Designing a minibinder against UPF0102 protein D3874_24765

Our target is D3874_24765, a UPF0102 family protein from Rhodospirillales.

Target sequence: MSLKARRQAQRAGRLAEFFAATSLRLRGWRIVARDWRCKQGEIDLVARRGGVVAFIEVKRRDGWTAAADAVSLRQRQRIGRAAAFFLAQHPGLASLQPRFDAILIVPWRPPSHIRDAWRID

We start from this 68-residue, three-helix binder: VQEKADKILDDSKPADKDVETKIKVVEKAISIYKKALAEAEEDDEERDDYKFAINMLEFLLEEVKKMQ

Folding the sequences together gives this model.
Amino acid sequence: MSLKARRQAQRAGRLAEFFAATSLRLRGWRIVARDWRCKQGEIDLVARRGGVVAFIEVKRRDGWTAAADAVSLRQRQRIGRAAAFFLAQHPGLASLQPRFDAILIVPWRPPSHIRDAWRID
Amino acid sequence: VQEKADKILDDSKPADKDVETKIKVVEKAISIYKKALAEAEEDDEERDDYKFAINMLEFLLEEVKKMQ
Repeated sequence: MSLKARRQAQRAGRLAEFFAATSLRLRGWRIVARDWRCKQGEIDLVARRGGVVAFIEVKRRDGWTAAADAVSLRQRQRIGRAAAFFLAQHPGLASLQPRFDAILIVPWRPPSHIRDAWRID
Repeated sequence: VQEKADKILDDSKPADKDVETKIKVVEKAISIYKKALAEAEEDDEERDDYKFAINMLEFLLEEVKKMQ
């Protein structure tokens, strides 16, 4: 991948996250963290609304696909480990119901928020 | 450009606002990208990003209008 193509991909990723965060805010979610990283993994967005704290993966696709198909088992496991670490560091959120969501960004289509897209055992 | 739009959305705290205020905040974000697109030179790499941003924000604007 060329340096120019890498920069373009990074800009596209930041735009997708911006739209996902904006969509969440407009729907009553409070963004708790963005691009949160730890040794176990990373989480694109953490948001809360009411009794729920959601750990959100943002995917940009050129066409429609199911969000569950877009998040591999390995990535689900990494997100789950990162979420556990996040909650350990944020005890004020420990009473909320954790949920794992995906937001799909497809050019020329509305963002899709897939609630409860996968579960962690 | 994105940083400016993101700051406007973040500072307005739209999660707690009524629908009319949400509309105005999204319209401000759209205008930022429209201005950037109008000022961009034809070979600017970011022109397509600006067009994409405008289109996606317009989708969000329509969703907010449905909340009325």

The site is a helical face of the target carrying Leu15, Phe18, Phe19, Thr22 and Leu26, bordered by arginines and a loop that includes Pro107 through Pro111. All structures and binding effects here come from computation, and only experiments could confirm them. Substitutions are always in the binder, and each trial is compared with the baseline, the best design so far.

1. We begin with E46Y and A53F in helix 3, where Glu46 rests against the target's Arg11 and Ala53 against its Phe19. Predicted affinity decreases sharply. Tyr46 still meets Arg11 and Phe53 reaches Leu15, Phe18 and Phe19, but helix 1 loses contacts. The large ring may wedge the partners apart.

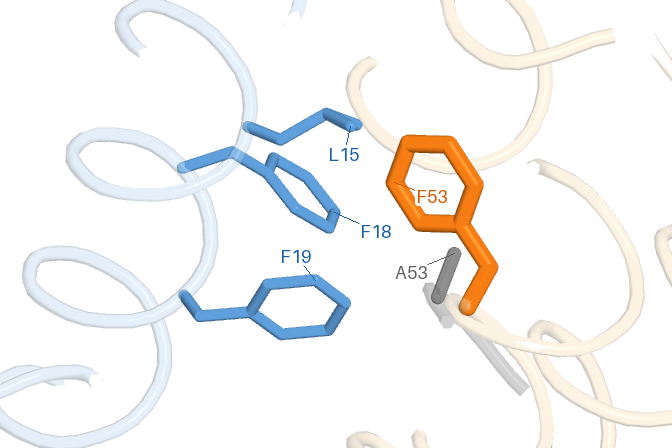
A53F beside the target's Leu15, Phe18 and Phe19, with the old side chain gray, the new one orange and target residues blue. These views use one predicted model apiece and draw its polar contacts as dashes; some don't hold up in repeat predictions, and the text doesn't count them.

2. Next come E46R, L60A and E63Q. Glu46 touches the target's Arg11, Leu60 lies against Thr22, Ser23, Leu26 and Pro111, and Glu63 pairs with Arg27. The set is expected to hurt. Arg46 stays against Arg11, Ala60 only grazes Leu26, and Gln63 has no lasting partner. Lost packing and a lost salt bridge could both contribute.

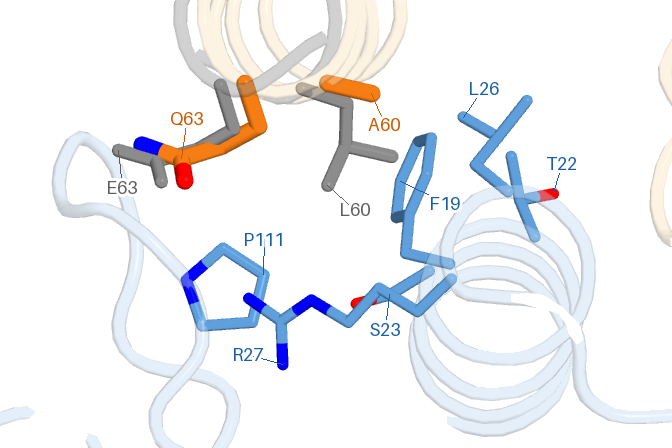
L60A and E63Q near the target's Thr22, Ser23, Leu26, Arg27 and Pro111.

3. In helix 1, A5M and D6Q replace two residues touching the target's Phe18; Asp6 also forms salt bridges with Arg25 and Arg34. Predicted affinity increases, and the pair enters the baseline. Both new residues contact Phe18, while the binder's Asp10 picks up Arg34 and Leu9 gains a backbone hydrogen bond to Arg25. Longer side chains may cover the ring better, though neither is tested alone.

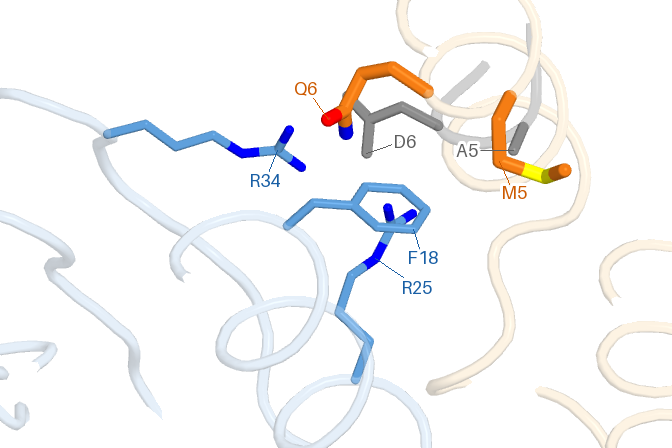
D6Q and A5M with the target's Phe18, Arg25 and Arg34.

4. K13S and E45Y change the loops. Lys13 brushes the target's Arg25, while Glu45 touches Lys4 and forms salt bridges with Arg7 and Arg11. This is computed to be unfavorable. Ser13 is just as peripheral, and Tyr45 merely leans on Arg11. Removing an acid from such a positive patch is the likelier cost.

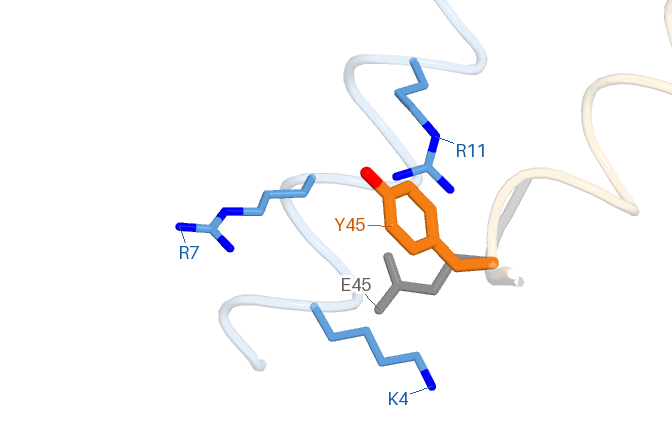
E45Y near the target's Lys4, Arg7 and Arg11.

5. Now take E46Q, A53Y and M56D. Glu46 contacts the target's Arg11, Ala53 its Phe19, and Met56 both Phe19 and Pro111. The combination is expected to hurt badly. No reliable binding arrangement emerges, so the new contacts are unknown. Bulk at 53 and a charge among nonpolar residues at 56 are plausible causes.

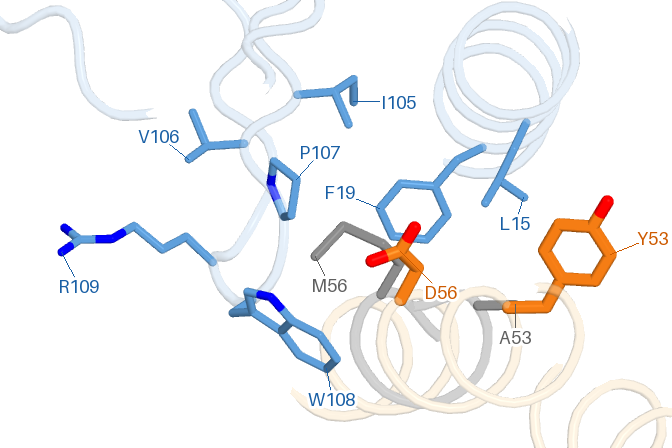
M56D and A53Y with the target's Leu15, Phe19 and residues Ile105 through Arg109.

6. Here we try E20S, K22R and L57F. Glu20 has no regular target contact, Lys22 touches the target's Leu26 and hydrogen-bonds to its backbone, and Leu57 meets Phe19. These substitutions are expected to help, and all three join the baseline. Ser20 remains free, Arg22 keeps the lysine's contacts, and Phe57 spans Phe18 and Phe19. Aromatic packing may explain the gain, but the credit belongs to the group.

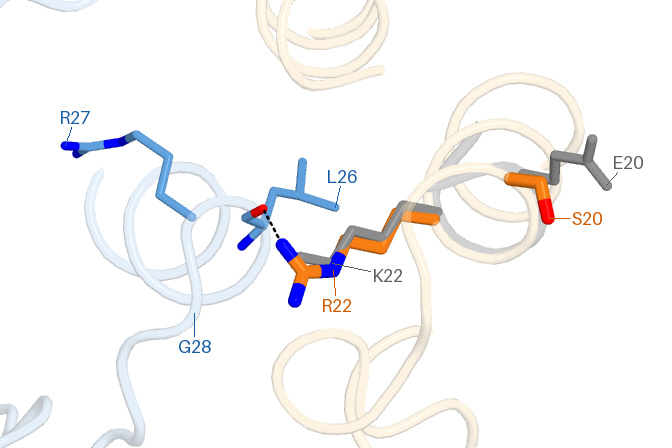
K22R and E20S with the target's Leu26, Arg27 and Gly28.

7. Among A29G, A53S and E58K, only Ala53 starts with a steady target contact, at Phe19. Predicted affinity is essentially unchanged, so the baseline stays. Ser53 preserves that contact and the other two remain off the interface, although a few contacts elsewhere drop out. Serine seems small enough to fit.

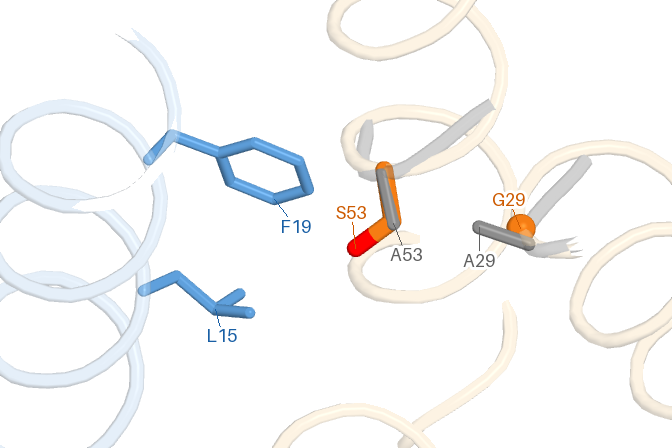
A53S and A29G with the target's Leu15 and Phe19.

8. F57Y and E63G alter helix 3, where Phe57 contacts the target's Phe18 and Phe19, and Glu63 skims Ser23 and Arg27. The result is computed to be strongly unfavorable. Tyr57 trades Phe18 for Thr22, and Gly63 makes no lasting contact. The hydroxyl may suit this nonpolar spot poorly, and glycine may loosen the helix.

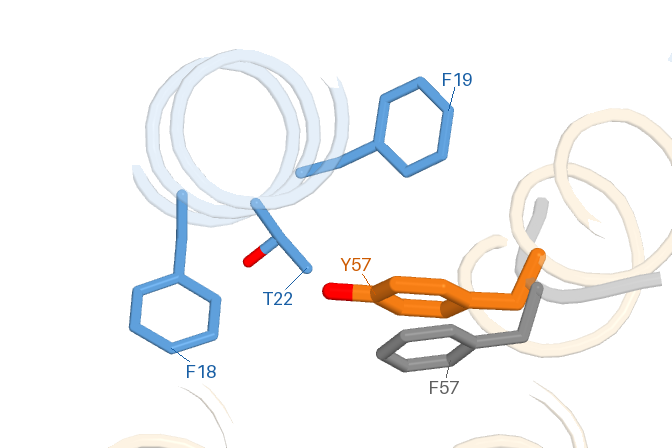
F57Y among the target's Phe18, Phe19 and Thr22.

9. K4E changes a binder residue with no stable target partner, and comes with A53S, at the alanine facing the target's Phe19. The computed effect is neutral, and neither is kept. Glu4 finds no partner either, and Ser53 still touches Phe19. An added acid apparently offers little unless it reaches a positive group.

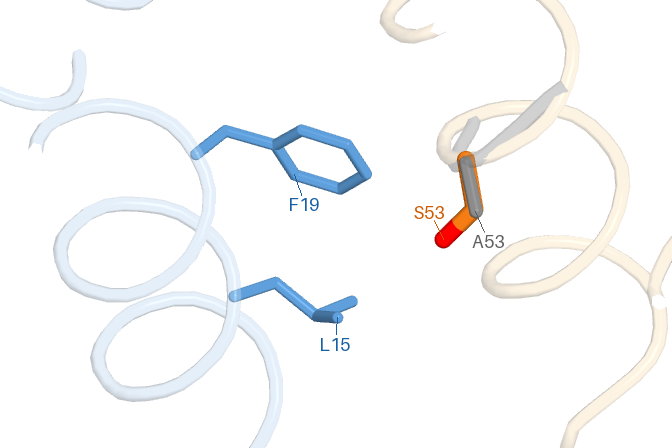
A53S next to the target's Leu15 and Phe19.

10. Consider Q6H and D49I. Gln6 touches the target's Phe18 and hydrogen-bonds to Arg34; Asp49 pairs with Arg11 and touches Leu15. Predicted affinity decreases steeply. His6 retains both interactions, whereas Ile49 lies against Arg11 and Ala12 without a charge. Losing the aspartate probably matters most, even though the binder's Glu46 now pairs with Arg11.

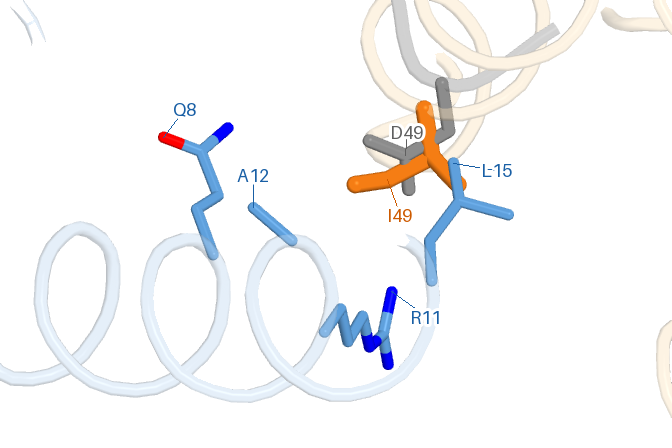
D49I with the target's Gln8, Arg11, Ala12 and Leu15.

11. We turn to K28L, A53S and N55S. Lys28 is off the interface, Ala53 meets the target's Phe19, and Asn55 rests on Trp108 and hydrogen-bonds to its backbone. Binding is expected to stay about level, and the baseline holds. Leu28 remains uninvolved and both serines keep the packing. The hydrogen bond disappears, suggesting it is dispensable.

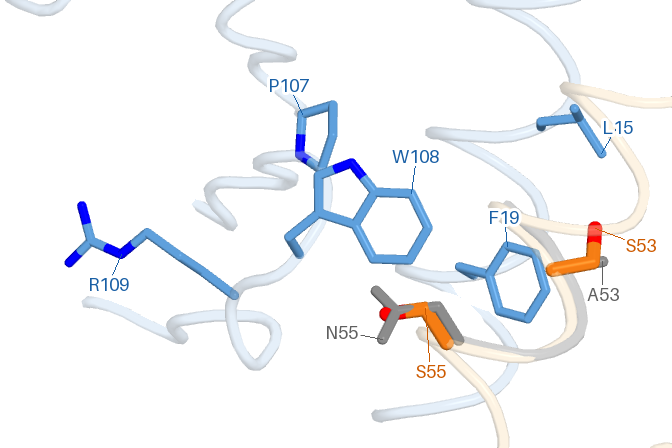
N55S and A53S near the target's Leu15, Phe19 and Trp108.

12. E46K accompanies the same A53S and N55S, at the residues facing the target's Phe19 and Trp108. Glu46 has no persistent contact in this baseline. Predicted affinity hardly moves, and nothing carries forward. Lys46 is also unengaged and the serines pack as before. Tolerance of a charge reversal suggests that position 46 contributes little.

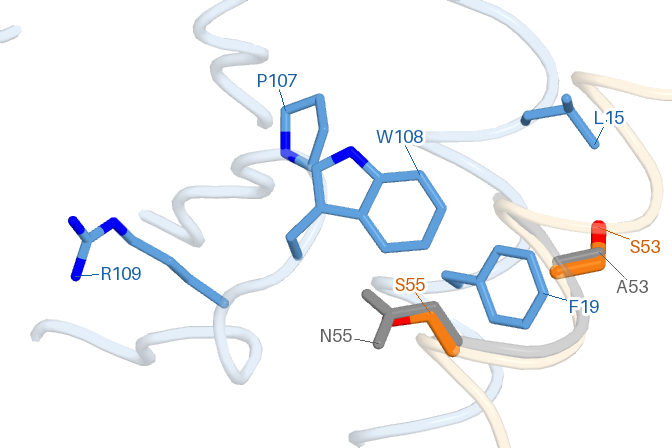
N55S and A53S with the target's Phe19, Pro107, Trp108 and Arg109.

13. P14E and A53M replace a loop proline lying on the target's Arg25 and Leu26, and the alanine at Phe19. Together they are expected to hurt. Glu14 loses touch with the target, Met53 meets Leu15 and Phe18 instead of Phe19, and the binder's Gln2 and Gln6 leave Phe18. This again fits crowding at 53, though the proline may also matter.

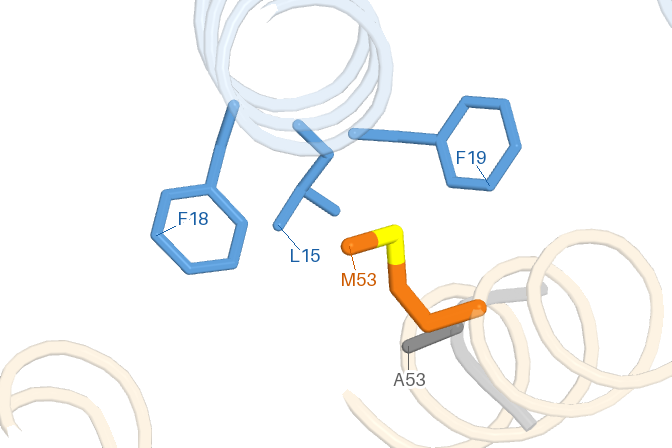
A53M beside the target's Leu15, Phe18 and Phe19.

14. In R22K, M56F and M67S, the outgoing arginine contacts the target's Leu26, Met56 contacts Phe19 and Pro111, and Met67 contacts Arg27. The trio is computed to be highly unfavorable. Lys22 keeps its contacts, Phe56 adds Thr22, and Ser67 lets go of Arg27. The binder's Phe52 also loses Leu15 and Arg60, so a rigid ring at 56 may displace its neighbors.

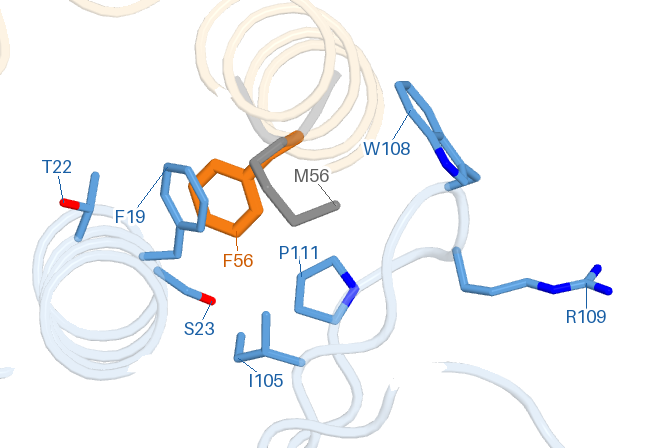
M56F with the target's Phe19, Thr22, Ser23 and Pro111.

15. F52L and L60Q involve two hydrophobic residues. Phe52 touches the target's Leu15, Phe19, Arg60, Ile105 and Pro107, and Leu60 touches Thr22, Ser23 and Leu26. A large decrease in predicted affinity follows. Leu52 reaches only Pro107 and Trp108, and Gln60 loses Thr22. Both changes probably weaken the nonpolar packing.

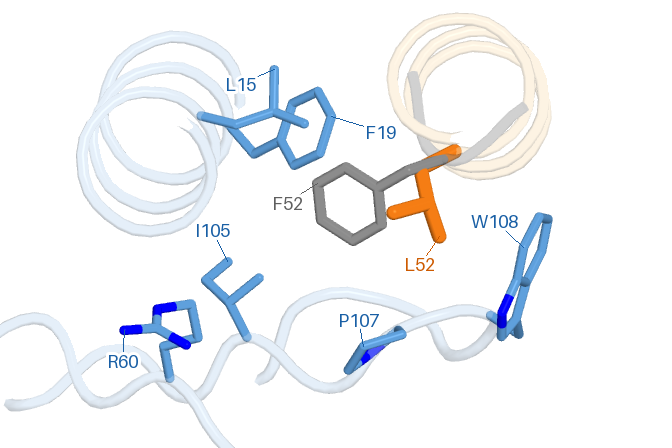
F52L with the target's Leu15, Phe19, Arg60, Ile105, Pro107 and Trp108.

16. D16V and D49E replace aspartates paired with the target's Arg30 and Arg11, respectively; Asp49 also touches Leu15. They are expected to hurt considerably. Val16 has no steady partner, and Glu49 shifts to Ala12 and a salt bridge with Arg60. Length may matter as well as charge at 49, but the lost Arg30 pairing clouds that reading.

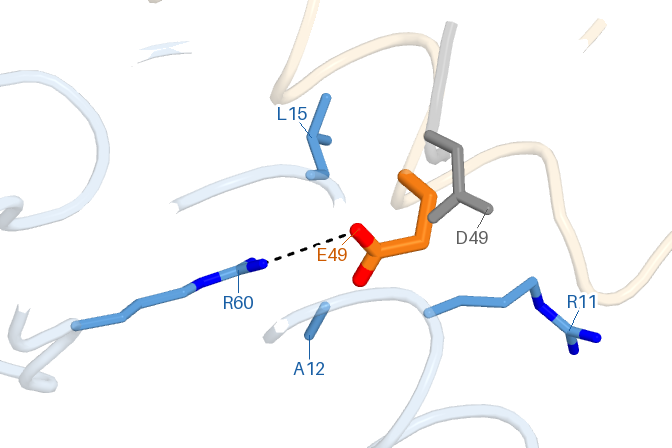
D49E among the target's Arg11, Ala12, Leu15 and Arg60.

17. E45H, D49L and F52Y change both acids paired with the target's Arg11, plus the ring nestled among Leu15, Phe19, Arg60, Ile105 and Pro107. Predicted affinity decreases greatly. His45 hydrogen-bonds to Arg11 and Leu49 packs against it, but neither forms a salt bridge. Tyr52 retains only Leu15 and Pro107. Lost charge pairing and a poorly seated ring likely both contribute.

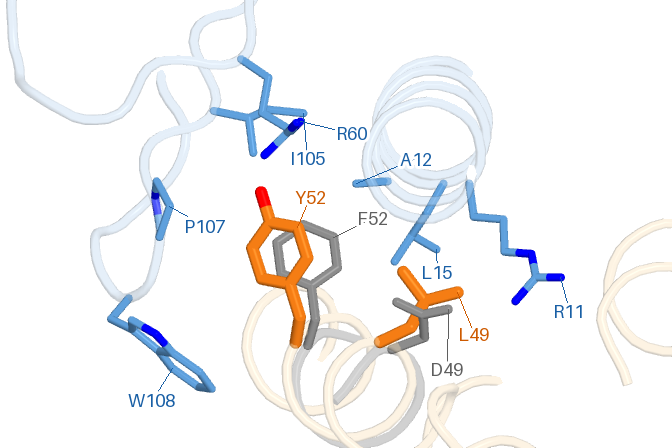
F52Y and D49L near the target's Arg11, Leu15, Arg60, Ile105 and Pro107.

The best design is that of trial 6, carrying A5M, D6Q, E20S, K22R and L57F. Its modelled interface is confident, and its predicted binding is far better than the starting design's.

Final sequence: VQEKMQKILDDSKPADKDVSTRIKVVEKAISIYKKALAEAEEDDEERDDYKFAINMFEFLLEEVKKMQ

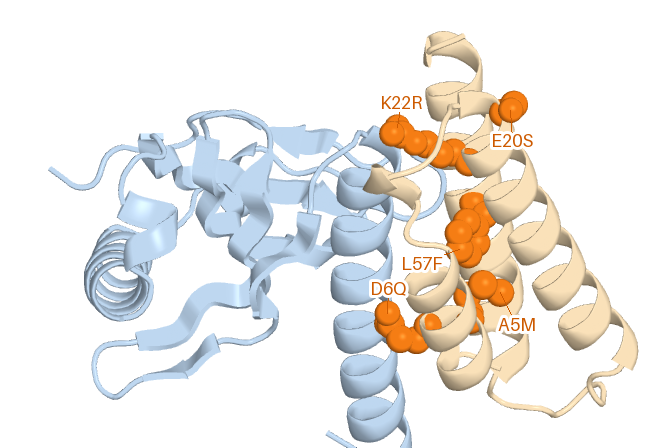
The final complex, with the target pale blue, the binder pale orange and side chains that differ from the start as orange spheres.

So what does this target want? The predictions favor a close-fitting nonpolar surface over its Phe18, Phe19 and Leu26. On the binder, that means phenylalanine at 52 and 57, flexible methionine at 56, leucine at 60 and a small residue, alanine or serine, at 53. Met5, Gln6 and Leu9 cover Phe18 from helix 1, and Pro14 and Arg22 meet Leu26.

Around that center, the predictions favor acids placed to reach the target's arginines: Glu45 and Asp49 for Arg11, Asp10 for Arg25 and Arg34, and Asp16 for Arg30. Binder positions 4, 28, 29, 46 and 58 look tolerant, and 55 accepts serine. The changes to avoid appear to be bulk at 53, a ring or charge at 56, tyrosine at 52 or 57, smaller or polar residues at 60, and replacement of Glu45 or Asp49. Most were tested alongside other substitutions, so their individual effects remain inferences.